# Mutating a minibinder against an ArsR-type protein

The target is a bacterial HTH ArsR-type domain-containing protein.

Target sequence: MRGEKNLFVQSSEDDLHAAAFLAKSLADENRLRILLAVSGEKKAVSRIVEELGISQPLVSHHLKELKRALLVTVERKGPFVYYQVADKSVLEIIAGLKDLAARLLEQRTRF

Starting binder sequence: SEEELAAIANQLLDELRAMLEAVKNDPKKGPLVKKLREVIAQIAAGTQTPEQVVMVMEDLLDVAEKYIGDPEVARHLFNLRDILNEYVRVIEQ

Backbone model:
Amino acid sequence: MRGEKNLFVQSSEDDLHAAAFLAKSLADENRLRILLAVSGEKKAVSRIVEELGISQPLVSHHLKELKRALLVTVERKGPFVYYQVADKSVLEIIAGLKDLAARLLEQRTRF
Amino acid sequence: SEEELAAIANQLLDELRAMLEAVKNDPKKGPLVKKLREVIAQIAAGTQTPEQVVMVMEDLLDVAEKYIGDPEVARHLFNLRDILNEYVRVIEQ
Repeated sequence: MRGEKNLFVQSSEDDLHAAAFLAKSLADENRLRILLAVSGEKKAVSRIVEELGISQPLVSHHLKELKRALLVTVERKGPFVYYQVADKSVLEIIAGLKDLAARLLEQRTRF
Repeated sequence: SEEELAAIANQLLDELRAMLEAVKNDPKKGPLVKKLREVIAQIAAGTQTPEQVVMVMEDLLDVAEKYIGDPEVARHLFNLRDILNEYVRVIEQ
């Protein structure tokens, strides 16, 4: 029993396809901005548009991509739809990418 | 660039038309066939802004998601998502 559960979990953790899909979903500056914007409190699309200055069609597109990657959840309250980061651990990943990029840029001194 | 956006819009049209050919004779996919015909006509007219193209594509992708259990639909859906992401990147530079 424990071995089958470990294999399933280990298979999921070793699934580079899923990891690559998540990485691809993060590979857009505006998607990163949107993730950060919905990390503290849930927000409607209109609030995200106002805060980031990204048009509603593009915000909606990015939110659908993030939802497909399971990086945001959606909550419906009557006619209003709100988005929120699904797992705040993604914020540590983004911070790690930012820190690594800064270190690599300093090493190369060109960009 | 406008030329790059037009080229990618043609890639969207090619994939949409291939998807339509794959599903047009399936009576269970009537809503998808109808949406495909509408979106193909809209984009082919060449009168939409790039952001309007994104809007109509997202509407179509929402409809297509309902049929993702069909491997043929899933393949076209994933291809369309990739092309649309490239289109958005060009809009954003």

All structures and binding changes below are computed predictions, not measurements.

## Helix 4 and its neighbours on helix 3

The R81L+E92R mutant is predicted to engage the target less strongly than the starting design, our first baseline. On binder helix 4, L81 removes a positive charge near target R68 and adds contact with target L7. R92, however, gives up the glutamate's hydrogen bonds to target N30 and H62 and finds no stable partner, and the binder shifts. That loss may outweigh the new packing, and neither mutation is kept.

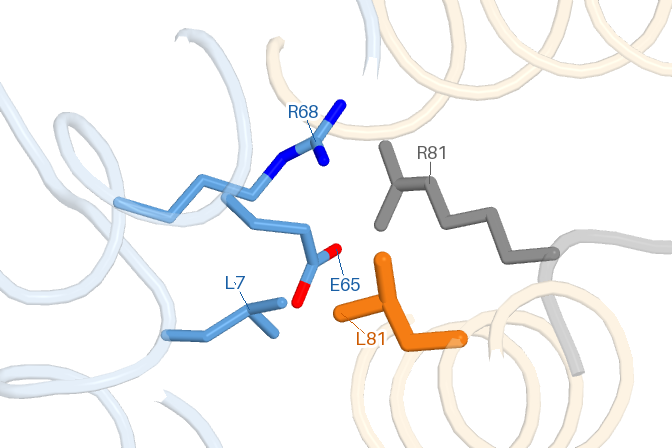
R81L, with the old side chain in gray, the new one in orange, and target L7, E65 and R68 in blue. In every panel, a dashed line is a polar contact in that particular model; the text goes by what most predictions agree on, which may be fewer bonds.

The predicted affinity of E51D+R81T is maintained. On helix 3, the shorter D51 still hydrogen-bonds to target S55 and rests against P57. T81 leaves target R68 and only grazes target E65, so lost packing may offset relief from charge repulsion. The baseline stands.

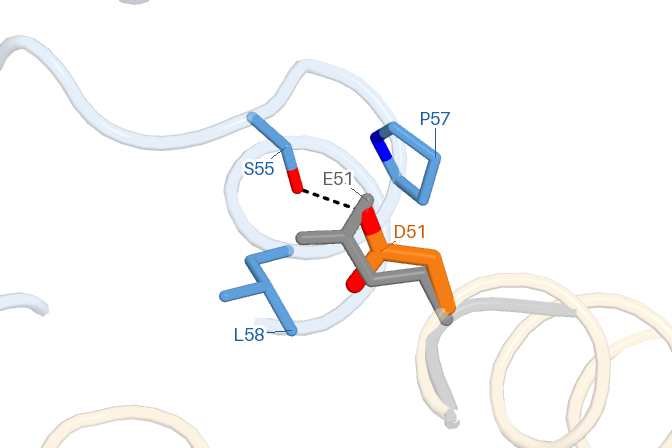
E51D beside target S55, P57 and L58, with the old binder overlaid on the new pose.

Should L61E+N85D be made, recognition of the target is expected to continue unaltered. E61 on helix 3 gains a salt bridge to target R68, but binder E65 loses its own. On helix 4, D85 pairs with target R31 while bringing a negative charge near target E65, formerly a hydrogen-bond partner. The trades appear to cancel, and neither is adopted.

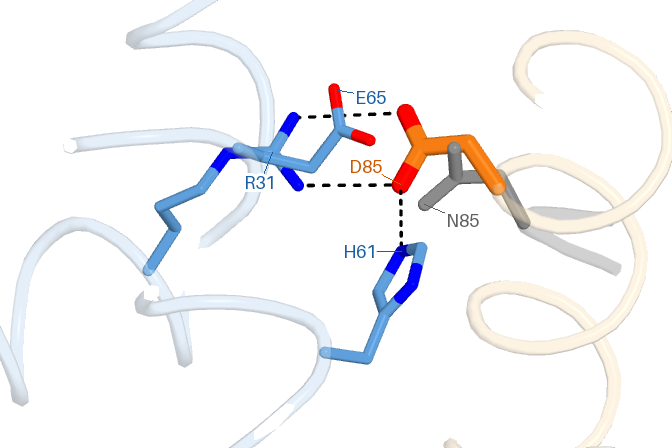
N85D with target R31, H61 and E65.

With L84Y+N85R+V88Y, predicted binding deteriorates sharply. In the baseline, these helix 4 residues surround target H61: L84 and V88 lie against it, and N85 hydrogen-bonds to it and to target R31 and E65. Three larger side chains may simply not fit, but the mutant cannot be placed reliably enough to tell. It is discarded.

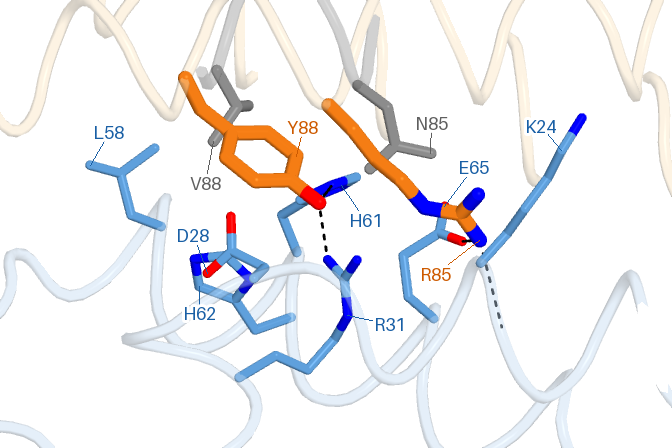
N85R and V88Y among target residues including R31, L58, H61 and E65.

L61Q+L77M amounts to a predicted improvement. Q61 lies against target R68, which the leucine scarcely reaches, and a polar amide plausibly suits that charged neighbour. On helix 4, the flexible M77 meets target L7, where L77 has no lasting contact. Binder loop residue I68 also settles against target K5, N6 and L7. Either mutation could be responsible, and both enter the baseline.

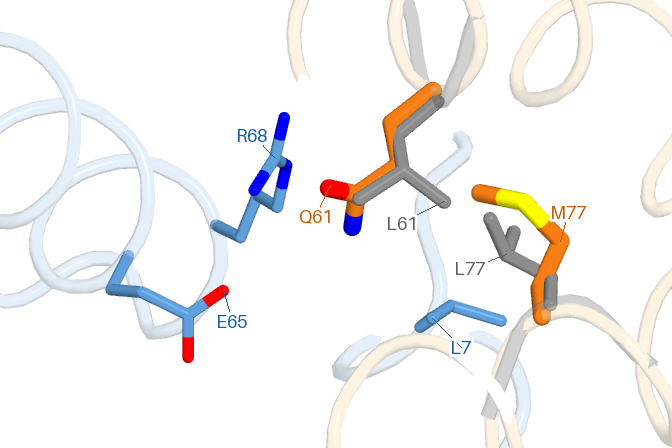
L61Q and L77M with target L7, E65 and R68, the old binder overlaid on the new pose.

## The polar contacts around target H61 and H62

The E92Y mutant is predicted to engage the target far less strongly than the new baseline. Near the end of helix 4, E92 hydrogen-bonds to target N30 and H62; with tyrosine there, no dependable binding arrangement emerges. This single mutation suggests that the glutamate's bonds are worth keeping despite the like charge of target D28 nearby. E92 stays.

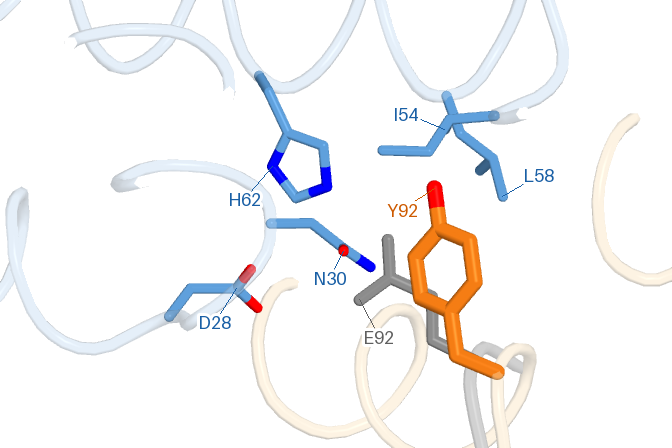
E92Y with target D28, N30, I54, L58 and H62.

The computed affinity of E58Q+R81Q decreases. On helix 3, Q58 trades a hydrogen bond to target H61 and a salt bridge to target R68 for a bond to the backbone of target P57. In this baseline, R81 touches target F21, hydrogen-bonds to S25 and pairs with target E65, whereas Q81 only leans on target R68. Removing either charge could explain why the binder shifts, and the pair is dropped.

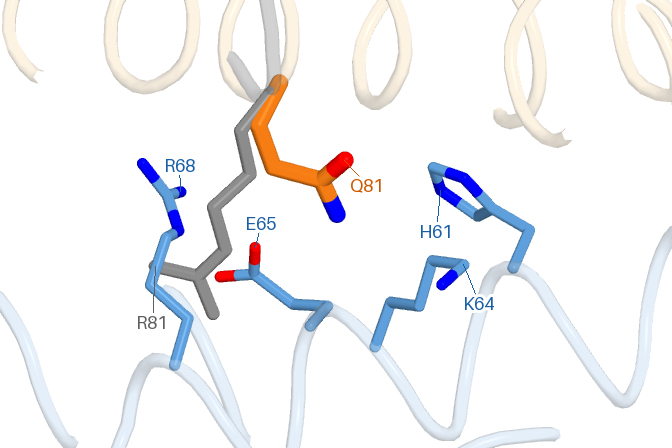
R81Q with target H61, K64, E65 and R68, the old binder overlaid on the new pose.

If E58D+R81T+N85D is introduced, predicted recognition stays about the same. D58 preserves the hydrogen bond to target H61, while T81 gives up nearly all the arginine's contacts. D85 exchanges its hydrogen-bond network for a salt bridge to target R31, close to the negative target D28. Binder V88 and I91 also leave target L58. The baseline is retained, although a neutral total can hide opposing effects.

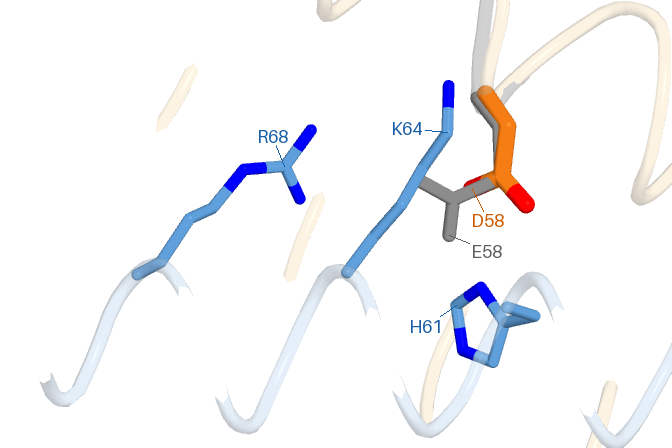
E58D in the triple mutant, with target H61, K64 and R68.

With E58D alone, modelled binding improves over the baseline. Aspartate keeps the hydrogen bond to target H61 and the packing against H61 and K64, but loses the salt bridge to target R68, so the contacts do not explain the gain. The result does suggest that R81T+N85D masks a benefit in the preceding mutant. D58 is carried forward.

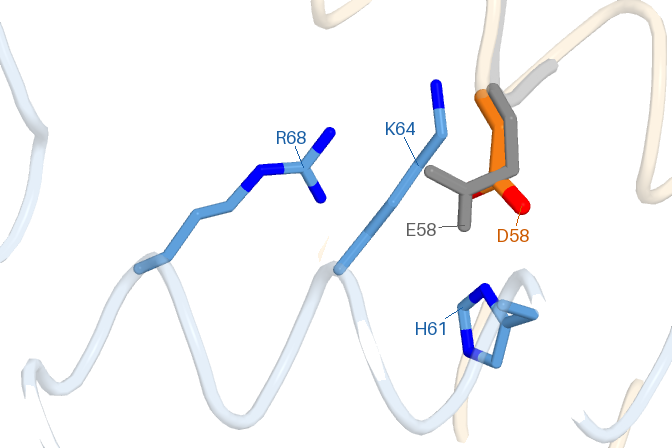
E58D alone, with target H61, K64 and R68.

## The edges of the interface

A74Y+R81W+D82I is a predicted setback. Along helix 4, Y74 reaches target L7 and Q10, and W81 spreads across target L7, F21 and K24. In exchange, the salt bridges from R81 to target E65 and from D82 to target K24 disappear, and binder N85 loses its hydrogen bonds to target R31 and H61. Added hydrophobic contact apparently cannot repay these polar losses, so the baseline stays.

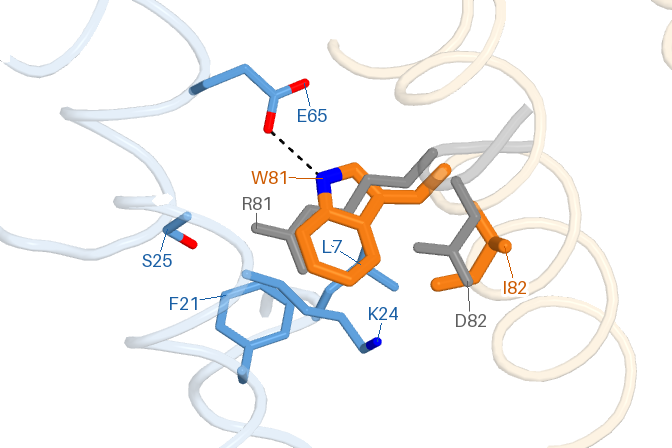
R81W and D82I with target L7, F21, K24, S25 and E65.

The E65Q+I68V+E92F mutant is expected to bind far more weakly than the baseline. Binder Q65, on helix 3, swaps a salt bridge with target R68 for contacts with target N6 and L7. V68 keeps the loop's packing, though a backbone bond to target Q10 goes. F92 lies against target N30, I54 and L58 but cannot supply the glutamate's hydrogen bonds. Given E92Y, it is the likeliest cause; none of the mutations is kept.

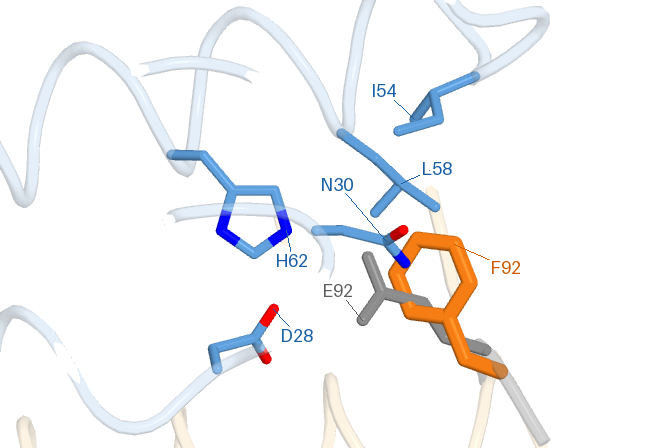
E92F with target D28, N30, I54, L58 and H62.

The predicted affinity of E2N+E51D+M77F increases. Position 2, on helix 1, has no stable target contact before or after. D51 holds on to target S55 and P57, leaving target L58 as binder V54 takes it up. F77 retains target L7 and adds target R68, whose long side chain can pack well against an aromatic ring. That makes F77 a plausible contributor, though no mutant isolates it. All three join the baseline.

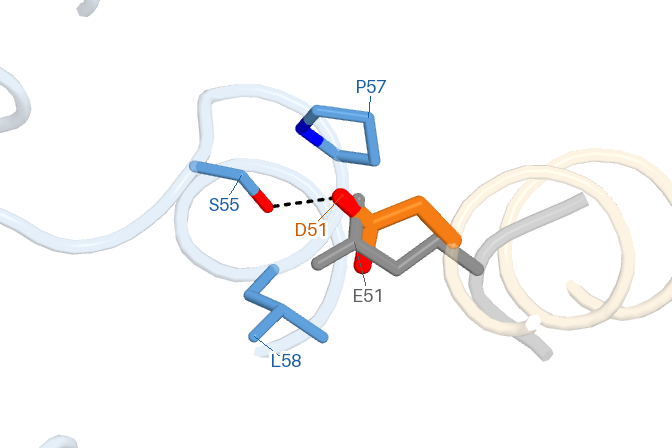
E51D with target S55, P57 and L58.

## The shared face of helices 3 and 4

Should V54L+N85Q+R89E be made, recognition is predicted to remain much as it is. L54, on helix 3, keeps target L58 but loses H61. On helix 4, the longer Q85 hydrogen-bonds to target D28 and R31, giving up target H61 and E65, and E89 merely brushes target A27. Position 85 seems to tolerate some exchange of polar partners, but the baseline does not change.

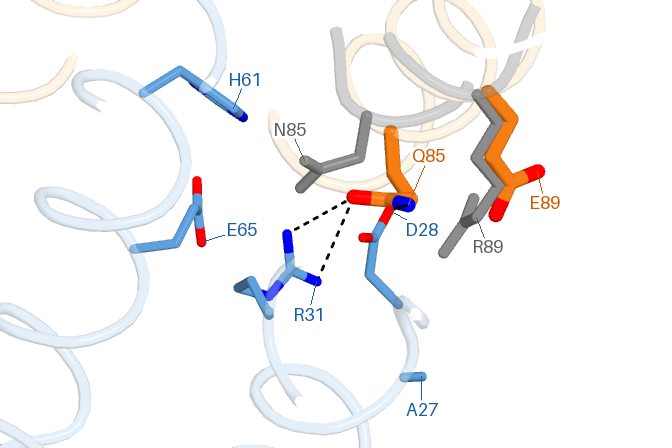
N85Q and R89E with target A27, D28, R31, H61 and E65.

With D58Q+F77L+R81S, computed binding deteriorates. Q58 again bonds to the backbone of target P57 instead of to H61. L77 loses the ring's contacts with target L7 and R68, and the small S81 loses those with target F21 and S25, along with the salt bridge to target E65. Any of these losses could matter, and the mutant is set aside.

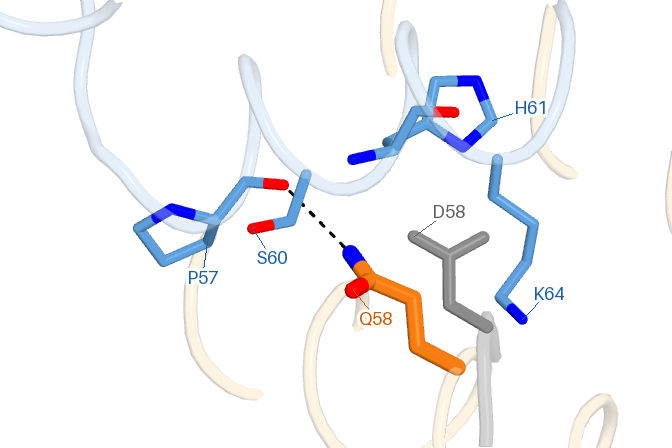
D58Q with target P57, S60, H61 and K64.

F78E comes out as a neutral change in predicted binding. On helix 4, F78 sits against target L7 and F21, while glutamate finds no consistent partner. The ring's packing therefore seems dispensable, a reminder that a visible contact need not contribute much. With nothing gained, the baseline keeps F78.

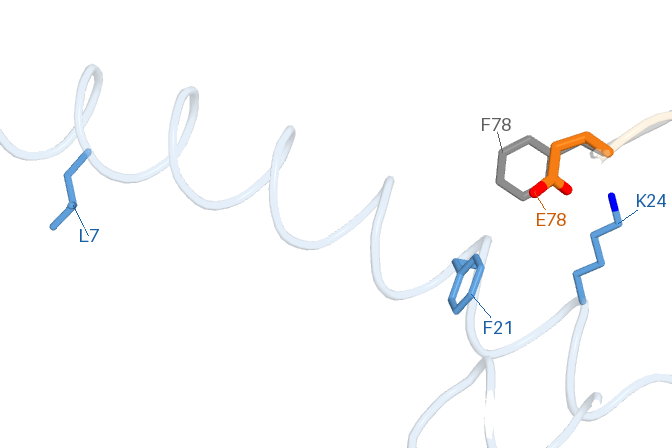
F78E with target L7, F21 and K24.

The D58T+Q61R mutant is predicted to engage the target much less strongly than the baseline. T58 still touches target K64 but loses H61. R61 forms a salt bridge to target E65, yet places a positive charge beside target R68, which no longer pairs with binder D62. Hydrogen bonds from binder R81 to target S25 and binder N85 to target R31 also vanish. A more positive helix 3 probably suits this basic patch poorly, and both mutations are rejected.

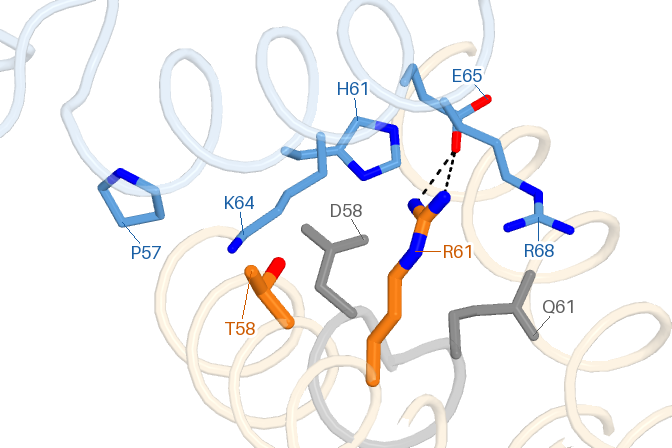
D58T and Q61R with target P57, H61, K64, E65 and R68.

## The whole interface

The best design carries E2N+E51D+E58D+L61Q+L77F relative to the start, and is predicted to bind far better, with a confidently modelled interface.

Final binder sequence: SNEELAAIANQLLDELRAMLEAVKNDPKKGPLVKKLREVIAQIAAGTQTPDQVVMVMDDLQDVAEKYIGDPEVARHFFNLRDILNEYVRVIEQ

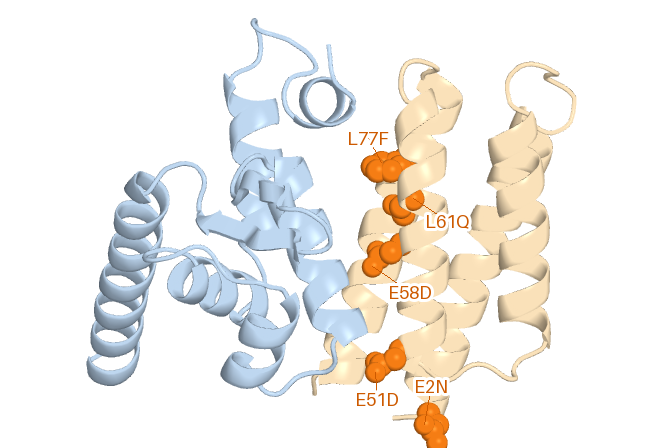
The final complex, with the target in pale blue, the binder in pale orange and the side chains that differ from the start as orange spheres.

The predictions favor an acidic helix 3. The clearest case is aspartate at binder position 58, which hydrogen-bonds to target H61 and outperforms glutamate. Binder D62 and E65 pair with the target's K64 and R68 patch, and either acid at 51 reaches target S55. Binder V54, M55, L84, V88 and I91 supply aliphatic packing around target P57, L58 and H61.

On helix 4, the predictions favor glutamate at 92 for target N30 and H62, and a modest polar side chain at 85 for target R31. Phenylalanine at 77, with loop residue I68, covers target L7. R81 and D82 provide salt bridges, although threonine at 81 is tolerated in some combinations, and position 78 need not be aromatic.

The predictions argue most directly against an aromatic residue at 92. Combined mutants also caution against removing the acid at 58, placing a positive charge at 61, enlarging 84, 85 and 88 together, or trading the salt bridges at 81 and 82 for hydrophobic bulk.